Nanobody changes against an Alistipes MBL fold metallo-hydrolase

The target is an MBL fold metallo-hydrolase from Alistipes, and the sequence used may be one domain of it. Enzymes of this fold typically hold catalytic metal ions. The binder is a nanobody, numbered sequentially along the chain rather than by an antibody scheme. No binding has been measured here: the structures are modelled, and every verdict on a mutant is computed from those models.

Target sequence: MKLHVISSSSAGNCYVLESEASALVIECGASPETMFARTGIDARKFVGAVVTHEHGDHAAHIGKYADRAIDVYASRGTLAACHIDKAYRAHALRPMQSVTVGDFVVRAFDVKHDAAEPFGYIIEHEECGKVLFATDTHFIRYNFKSLRLNHILIEANYSQEELDDNIARGAMNPAQAARVRTSHLSIDAACDMVKANETAELSTVVLLHLSNANSLADAFAAQMRKTARFARVFVADKGLIVELNKSEI
Starting nanobody: QVQLQESGGGLVQPGGSLRLSCAASGLTDDIYLMGWFRQAPGKEREFVAMIFLGSGTADYADSVKGRFTISRDNGKNTVYLQMDSLKPEDTAVYYCAADDGSEFVPIDSTEGHSWGQGTQVTVSS

Computed backbone of the complex, before any changes:
């Protein structure tokens, strides 16, 4: 299983899970044309796309994926906010619902974000095991430890240290910093979540959606490496490819 | 097994304040999440607040946002609930909760937690 990072920023989010036989899109923040060009994956391999919420950096191109015969999965609230809820290639999920998408199993769960009905996802495939995908929330209201996750793809948007430094330099006012804290996951909160849910099966952590202004990629990766004792740690960057395999042994 | 002991409940007038405490003991090494739920007479137990003990990142029920503050003691498995601007609707037994990680359920549900015995809060004129 390969994870392809097309983009992971406020300008757009798009990821692809590629197996031998199939591919699943995560987020529609990049066009299908850009995604095809960067991955080189045969269009016939794509079995679907999952979208967390309607904000443009996650969903701006959702209709284009459907037009390219890639079925889209999201909450009813997200599909309605994107004006695609009546398209026959659009599939509404409920919280805690599981669906089969080709050879992937996708399970939705609710998160808190300033959106109509935002989701995170548990994605399972025989090649990689269980993948958690969670972004654009300040607090994740689930414990996943009993699931024995193999891979965690989680937002690490800011650190409190970088926010405070930006306020002191006059690059950010306190009101802007408050909005960041209520809308995104800090590196400290991401580390808490990984630590709370870590088992011996966890082999990969990928940090997503780092803020250009309020993050330090190398420092965040180092902090997560101290927390995730069993896992390799990556920062999602444009063009990154990561092997996602089950923990063997 | 984890044991949770609440304290700080009592009678207060509307607009008043109380501070609840919860201390965890026993098998505490794996506790990363602690919080508060409440149960009014004839109602179901409902989520109030939750905090990560490491980062101090917290979340609140909409009904208490801006009035209640959850905090933790960095050196101990102890959490506090500062309740300000109390209303008669806040009258309930307040239960400390710790996430036990046993099941995949929402942490704001009544499942998947270790519970304290509760402390009574009464808001009355």
């Amino acid at each position: 299983m390969k994870l392809h990072v097309i983009s992971s920023s406020s300008a757009g989010n798009c990821y692809v899970l590629e197996s031998e036989a199939s591919a699943l899109v995560i987020e529609c923040g990049a066009s299908p044309e850009t995604m095809f060009a960067r991955t080189g994956i045969d269009a016939r391999k794509f079995v679907g796309a999952v979208v967390t919420h309607e904000h443009g950096d996650h969903a701006a191109h959702i209709g284009k994926y459907a037009d390219r015969a890639i079925d889209v999965y999201a909450s009813r609230g997200t599909l309605a906010a994107c004006h695609i809820d009546k398209a026959y290639r659009a599939h509404a999920l409920r919280p805690m619902q599981s669906v089969t998408v080709g050879d992937f199993v996708v399970r939705a769960f609710d998160v808190k974000h300033d959106a109509a009905e935002p989701f995170g996802y548990i994605i399972e495939h025989e090649e990689c095991g269980k993948v958690l995908f969670a972004t654009d929330t300040h607090f994740i209201r689930y414990n996943f430890k009993s699931l024995r996750l193999n891979h965690i793809l989680i937002e690490a948007n800011y650190s409190q240290e970088e926010l405070d430094d930006n306020i002191a330099r006059g690059a950010m006012n306190p009101a802007q910093a408050a909005r960041v804290r209520t809308s995104h996951l800090s590196i400290d909160a991401a580390c808490d979540m990984v630590k709370a849910n870590e088992t011996a099966e966890l082999s990969t952590v990928v940090l997503l959606h780092l803020s250009n202004a309020n993050s330090l990629a190398d420092a965040f990766a180092a902090q997560m490496r101290k927390t995730a004792r069993f896992a390799r740690v990556f920062v999602a960057d444009k063009g990154l490819i990561v092997e996602l395999n089950k923990s063997e042994i | 097994q984890v044991q949770l002991q609440e304290s700080g409940g009592g009678l207060v007038q509307p607009g008043g304040s109380l501070r609840l405490s919860c201390a965890a003991s026993g098998l505490t090494d794996d506790i990363y999440l602690m919080g508060w739920f409440r149960q009014a007479p004839g109602k179901e137990r409902e989520f109030v607040a939750m905090i990560f003990l490491g980062s101090g990142t917290a979340d609140y029920a909409d009904s208490v946002k801006g009035r209640f503050t959850i905090s933790r003691d960095n050196g101990k498995n102890t959490v506090y609930l500062q309740m300000d601007s109390l209303k008669p609707e806040d009258t309930a037994v307040y239960y400390c909760a710790a996430d036990d990680g046993s099941e995949f359920v929402p942490i704001d549900s009544t499942e998947g937690h270790s519970w304290g015995q509760g402390t009574q809060v009464t808001v009355s004129s």

The site centers on a target loop running from His138 to Phe144, which includes Phe139, Arg141, Tyr142 and Asn143. Around it lie Lys145 to Leu147, a helical patch from Asp188 to Ala196, and strand residues Met96, Arg107 and Ile122. It therefore mixes greasy and aromatic surface with both positive and negative charges. The starting nanobody is the first baseline, and each mutant is compared with the baseline of the moment.

The first mutant carries D99A+P106A, both in CDR3. When the pair is introduced into the baseline, predicted binding to the target improves, and this mutant becomes the new baseline. Asp99 hydrogen-bonds to target Asn143, and Ala99 hardly reaches it. Position 106 stays against Tyr142 with either residue. Binder Val105 gains a backbone-to-backbone hydrogen bond with Asn143, which may make up for the lost one. The two changes are not separated.

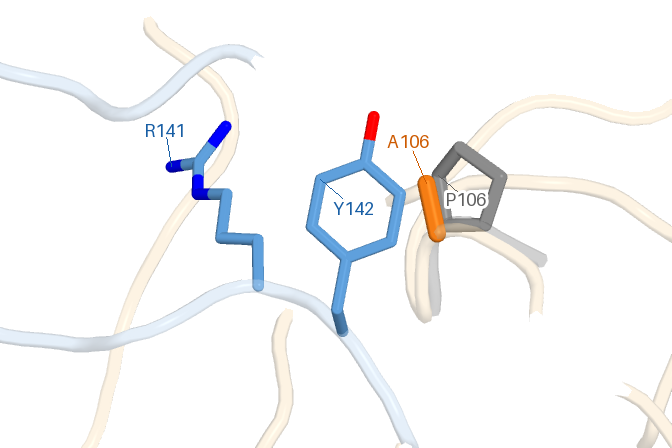
Close-up of P106A near target Arg141 and Tyr142, with the old side chain gray, the new one orange and the target's residues blue. Dashes in these pictures mark polar contacts in a single prediction; only those that persist from model to model count as bonds in the text.

S55T+D59S alters two CDR2 positions. This form of the binder is predicted to grip the target far less tightly, so the baseline stays. Ser55 sits on target Asp188 and hydrogen-bonds to Asp192 through both backbone and side chain. Asp59 lies on Phe139 and forms a salt bridge with Arg141. The mutant's interface can't be modelled with confidence, so its new contacts are unknown. One likely factor is that neutral serine can't replace aspartate's charge beside Arg141.

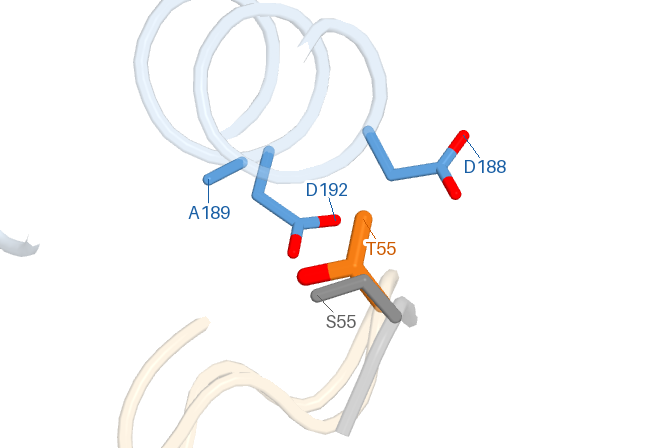
Close-up of S55T, laid onto the earlier design's pose, near target Asp188, Ala189 and Asp192.

D59G+V105A pairs a CDR2 change with one in CDR3. Against the target, it makes for a worse binder by prediction, and the baseline is kept. Gly59 only grazes Phe139 and has no salt bridge to Arg141, while Ala105 keeps the backbone hydrogen bond to Asn143. Binder Phe52 also loses Met193. The missing charge at position 59 probably contributes, though the pair can't be split.

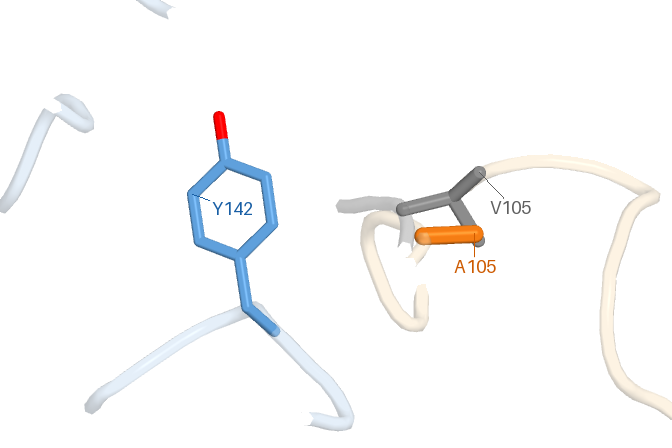
Close-up of V105A near target Tyr142.

A99H+V105F puts two larger side chains into CDR3. The mutant is predicted to associate with the target much less readily than the baseline, which stands. His99 gains contact with Asn143, but Phe105 loses the backbone hydrogen bond to that residue and makes only light contacts. Neighboring Phe104 comes away from Ile122. The added bulk may shift the loop.

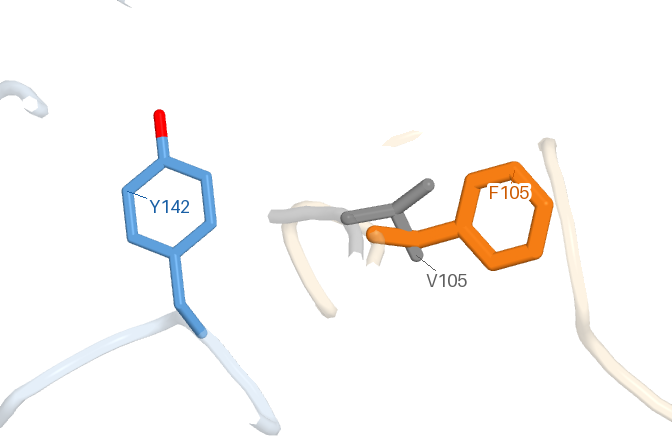
Close-up of V105F near target Tyr142.

A99M+G101T also falls in CDR3. It is expected to lower affinity for the target, and the baseline remains. Met99 rests on Asn143, whereas Thr101 touches Asn143 lightly and no longer meets Lys145 or Ser146. Binder Phe47, Met50 and Asp108 all pick up contacts with the target loop. On balance, the contacts don't explain the result.

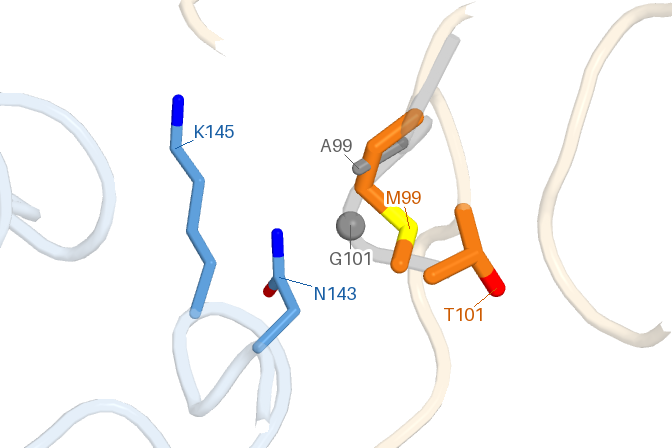
Close-up of G101T and A99M near target Asn143 and Lys145.

F52L+G101I joins a CDR2 change to one in CDR3. With it, the binder may well bind the target much less avidly, according to the models, and the baseline holds. Phe52 lies across Phe139, Asp192 and Met193; Leu52 keeps only Phe139. Ile101 gains Asn143, but Asp59 trades its salt bridge with Arg141 for contact with Lys112. Leucine's smaller, non-aromatic side chain may cover this patch less well.

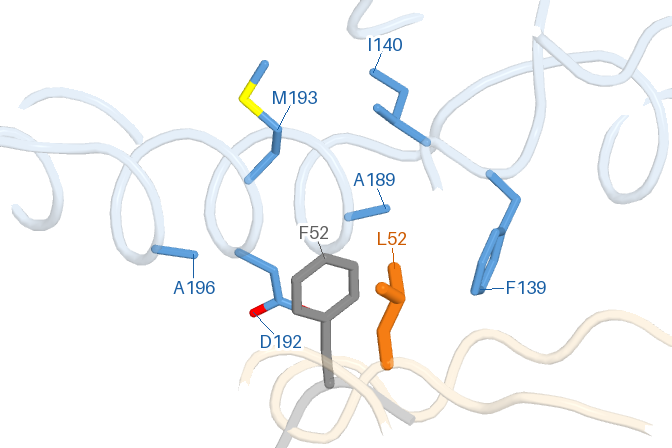
Close-up of F52L near target Phe139, Ile140, Ala189, Asp192, Met193 and Ala196.

D30E+G101I changes CDR1 and CDR3. When it is introduced into the baseline, predicted binding is weakened greatly, and the baseline is unchanged. Glu30 gains a salt bridge with target Lys145, and Ile101 packs against the same lysine. Elsewhere, Asp59 loses its salt bridge with Arg141 and Val105 its backbone hydrogen bond to Asn143. Bulky isoleucine in place of glycine may push the loop out of position.

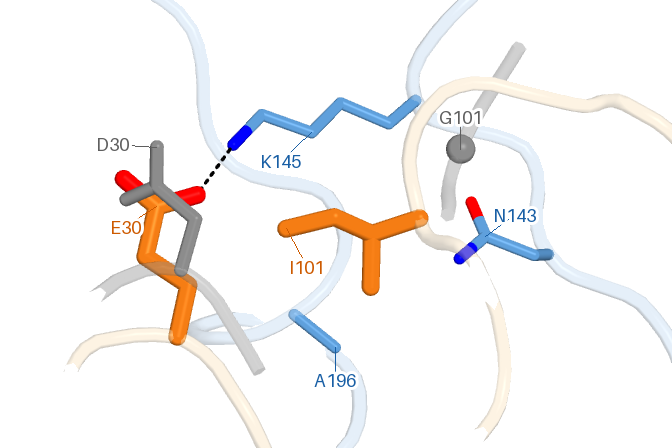
Close-up of G101I and D30E near target Asn143, Lys145 and Ala196.

F52L+A106P combines CDR2 and CDR3 again. This form is predicted to grip the target less tightly, and the baseline stays in place. Leu52 retains Phe139 and Asp192 but gives up Met193. Pro106 still rests on Tyr142, yet Val105 loses its backbone hydrogen bond to Asn143. Proline restricts the backbone, which may account for that loss.

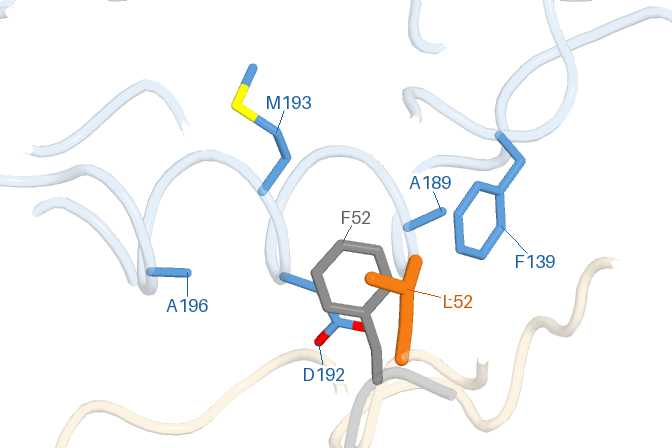
Close-up of F52L near target Phe139, Ala189, Asp192, Met193 and Ala196.

E103Q+F104I changes two CDR3 neighbors. Against the target, it makes for a much worse binder by prediction, so the baseline carries on. Position 103 touches Asn143 and Ser146 lightly either way. Phe104 fills a pocket formed by Met96, Arg107, Ile122, Tyr142, Phe144 and Leu147, and its backbone hydrogen-bonds to Ser146. Ile104 reaches only Phe144 and Leu147, probably because it is smaller and lacks an aromatic ring.

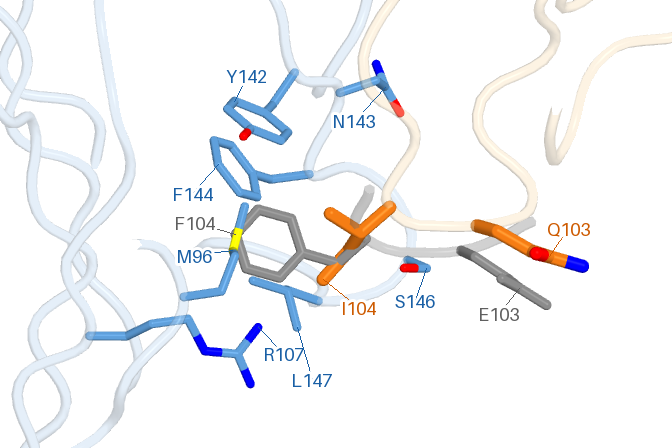
Close-up of F104I and E103Q near target Met96, Arg107, Tyr142, Asn143, Phe144, Ser146 and Leu147.

S102V+I107A is another CDR3 pair. The mutant is predicted to associate far less readily than the baseline, which is retained. Val102, like Ser102, just brushes Ser146. Ile107 covers Phe139, Arg141 and Tyr142; Ala107 keeps Arg141 and the backbone hydrogen bond there, but loses both aromatic residues. Less greasy surface is a likely reason.

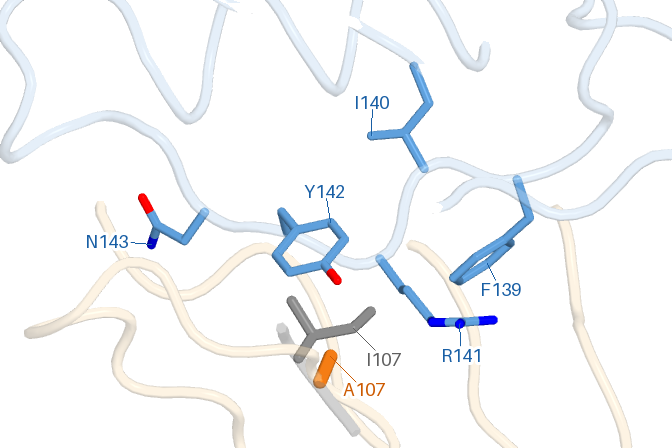
Close-up of I107A near target Phe139, Ile140, Arg141, Tyr142 and Asn143.

Y32E+V105D places acidic residues in CDR1 and CDR3. It is expected to lower affinity for the target sharply, and the baseline does not move. Tyr32 lies on Lys195 and Ala196, and Val105 supplies the backbone hydrogen bond to Asn143. The mutant has no reliable modelled interface, so the contacts can't show why it fares this way.

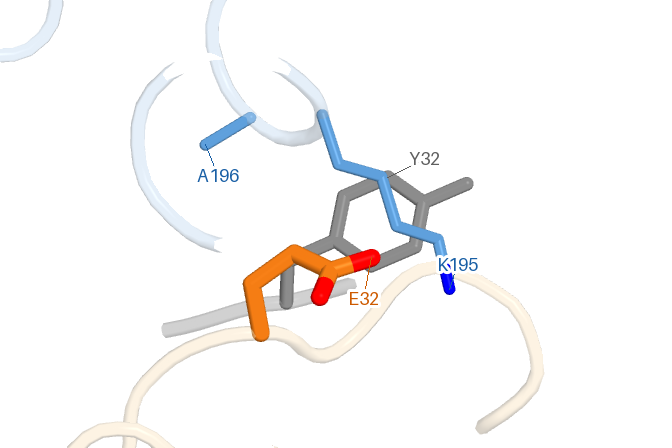
Close-up of Y32E near target Lys195 and Ala196.

Y32H+F52Y changes CDR1 and CDR2. With it, the binder may well bind the target more avidly, by prediction, and this mutant becomes the baseline. His32 still covers Lys195 and Ala196, and Tyr52 still covers Phe139, Asp192 and Met193. Both changes keep an aromatic ring and add or retain polarity, but the near-identical contacts don't explain the gain or assign it to either one.

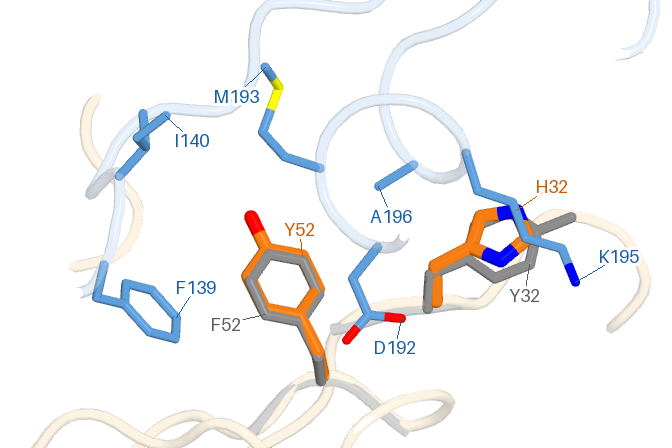
Close-up of F52Y and Y32H near target Phe139, Ile140, Asp192, Met193, Lys195 and Ala196.

A58P+I107D pairs CDR2 with CDR3. When it is introduced into the baseline, predicted binding is weakened, and the baseline stays. Pro58 makes the same faint contacts as Ala58. Asp107 holds on to Arg141 and Tyr142 but leaves Phe139. Tyr52 gains a side-chain hydrogen bond to the backbone of Ile140 and loses Met193. A charged aspartate is probably a poor substitute for isoleucine against Phe139.

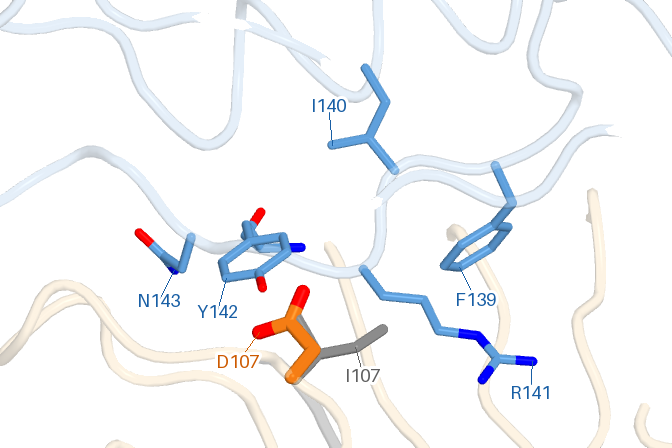
Close-up of I107D near target Phe139, Ile140, Arg141, Tyr142 and Asn143.

L33Y+S55D changes CDR1 and CDR2. This form is predicted to grip the target far less tightly, leaving the baseline as it was. Leu33 only skims Phe139, while Ser55 is the residue bonded to Asp192. No dependable interface can be modelled for the mutant, but Asp55 would bring negative charge toward Asp188 and Asp192, so repulsion is a plausible cause.

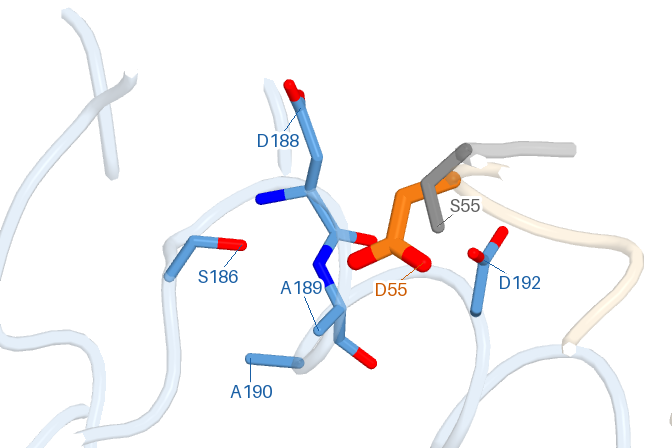
Close-up of S55D, laid onto the earlier design's pose, near target Ser186, Asp188, Ala189, Ala190 and Asp192.

E103Y+A106F adds two aromatic residues to CDR3. Against the target, it makes for a much worse binder by prediction, and the baseline persists. Tyr103 gains a backbone hydrogen bond to Ser146, and Phe106 reaches Met96 as well as Tyr142. In exchange, Phe104 loses Arg107 and Ile122, and Ile107 loses Phe139. The extra bulk may crowd these neighbors.

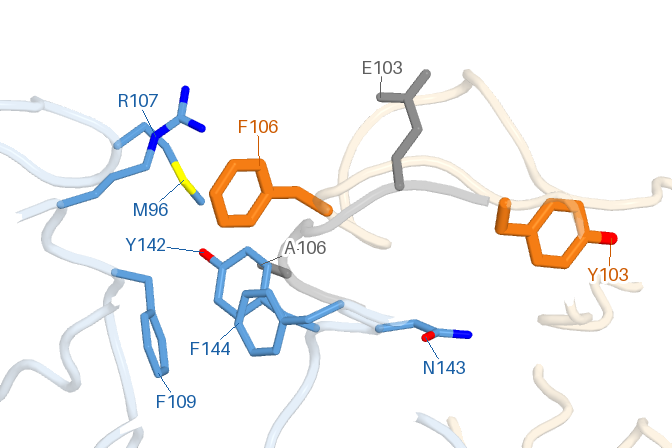
Close-up of A106F and E103Y, with the old binder laid onto the new pose, near target Met96, Arg107, Phe109, Tyr142, Asn143 and Phe144.

G54V+A106L changes CDR2 and CDR3. The mutant is predicted to associate less readily than the baseline, which is kept. Val54 brushes Asp192 just as Gly54 does, and Leu106 adds Arg141 to the Tyr142 contact. The salt bridge between binder Asp30 and target Lys145 disappears, which may offset that gain.

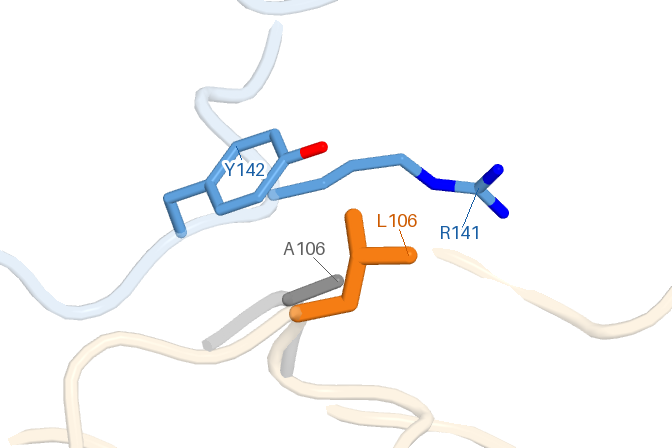
Close-up of A106L near target Arg141 and Tyr142.

The overall best is therefore the baseline set by Y32H+F52Y, which also carries D99A+P106A. It is predicted to be far better than the starting nanobody, with moderate confidence in its modelled interface.

Final nanobody: QVQLQESGGGLVQPGGSLRLSCAASGLTDDIHLMGWFRQAPGKEREFVAMIYLGSGTADYADSVKGRFTISRDNGKNTVYLQMDSLKPEDTAVYYCAAADGSEFVAIDSTEGHSWGQGTQVTVSS

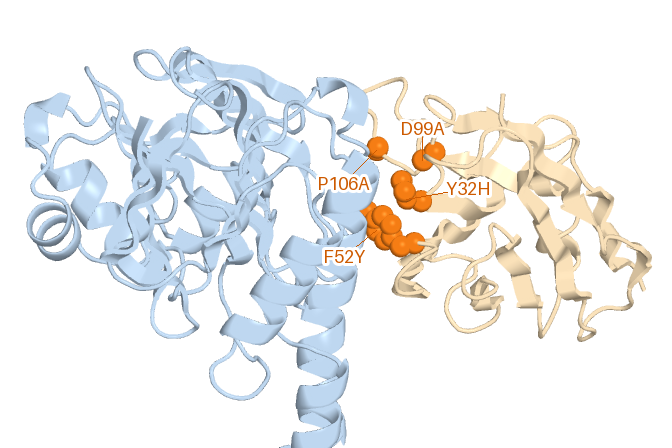
The whole final complex, with the target pale blue, the binder pale orange and the side chains that differ from the start shown as orange spheres.

Overall, the predictions favor a binder that sets aromatic and greasy side chains on the target's 139 to 144 loop and matches the charges around it. Phe104 in the Met96, Arg107 and Phe144 pocket and Ile107 on Phe139 and Tyr142 appear to carry much of the interface, and smaller or charged replacements there coincide with losses. Position 52 seems to want an aromatic residue, and position 32 tolerates tyrosine or histidine over Lys195 and Ala196. Asp59 suits Arg141, and Ser55 suits Asp192, where a small, uncharged residue looks safest. In CDR3, small residues at 99, 101 and 106 are favored: larger ones often gain a contact, yet every mutant carrying them falls behind. Val105 is best left alone, since its backbone bond to Asn143 is easily lost. All these changes came in pairs, so each lesson about a single position is a lead rather than a proof.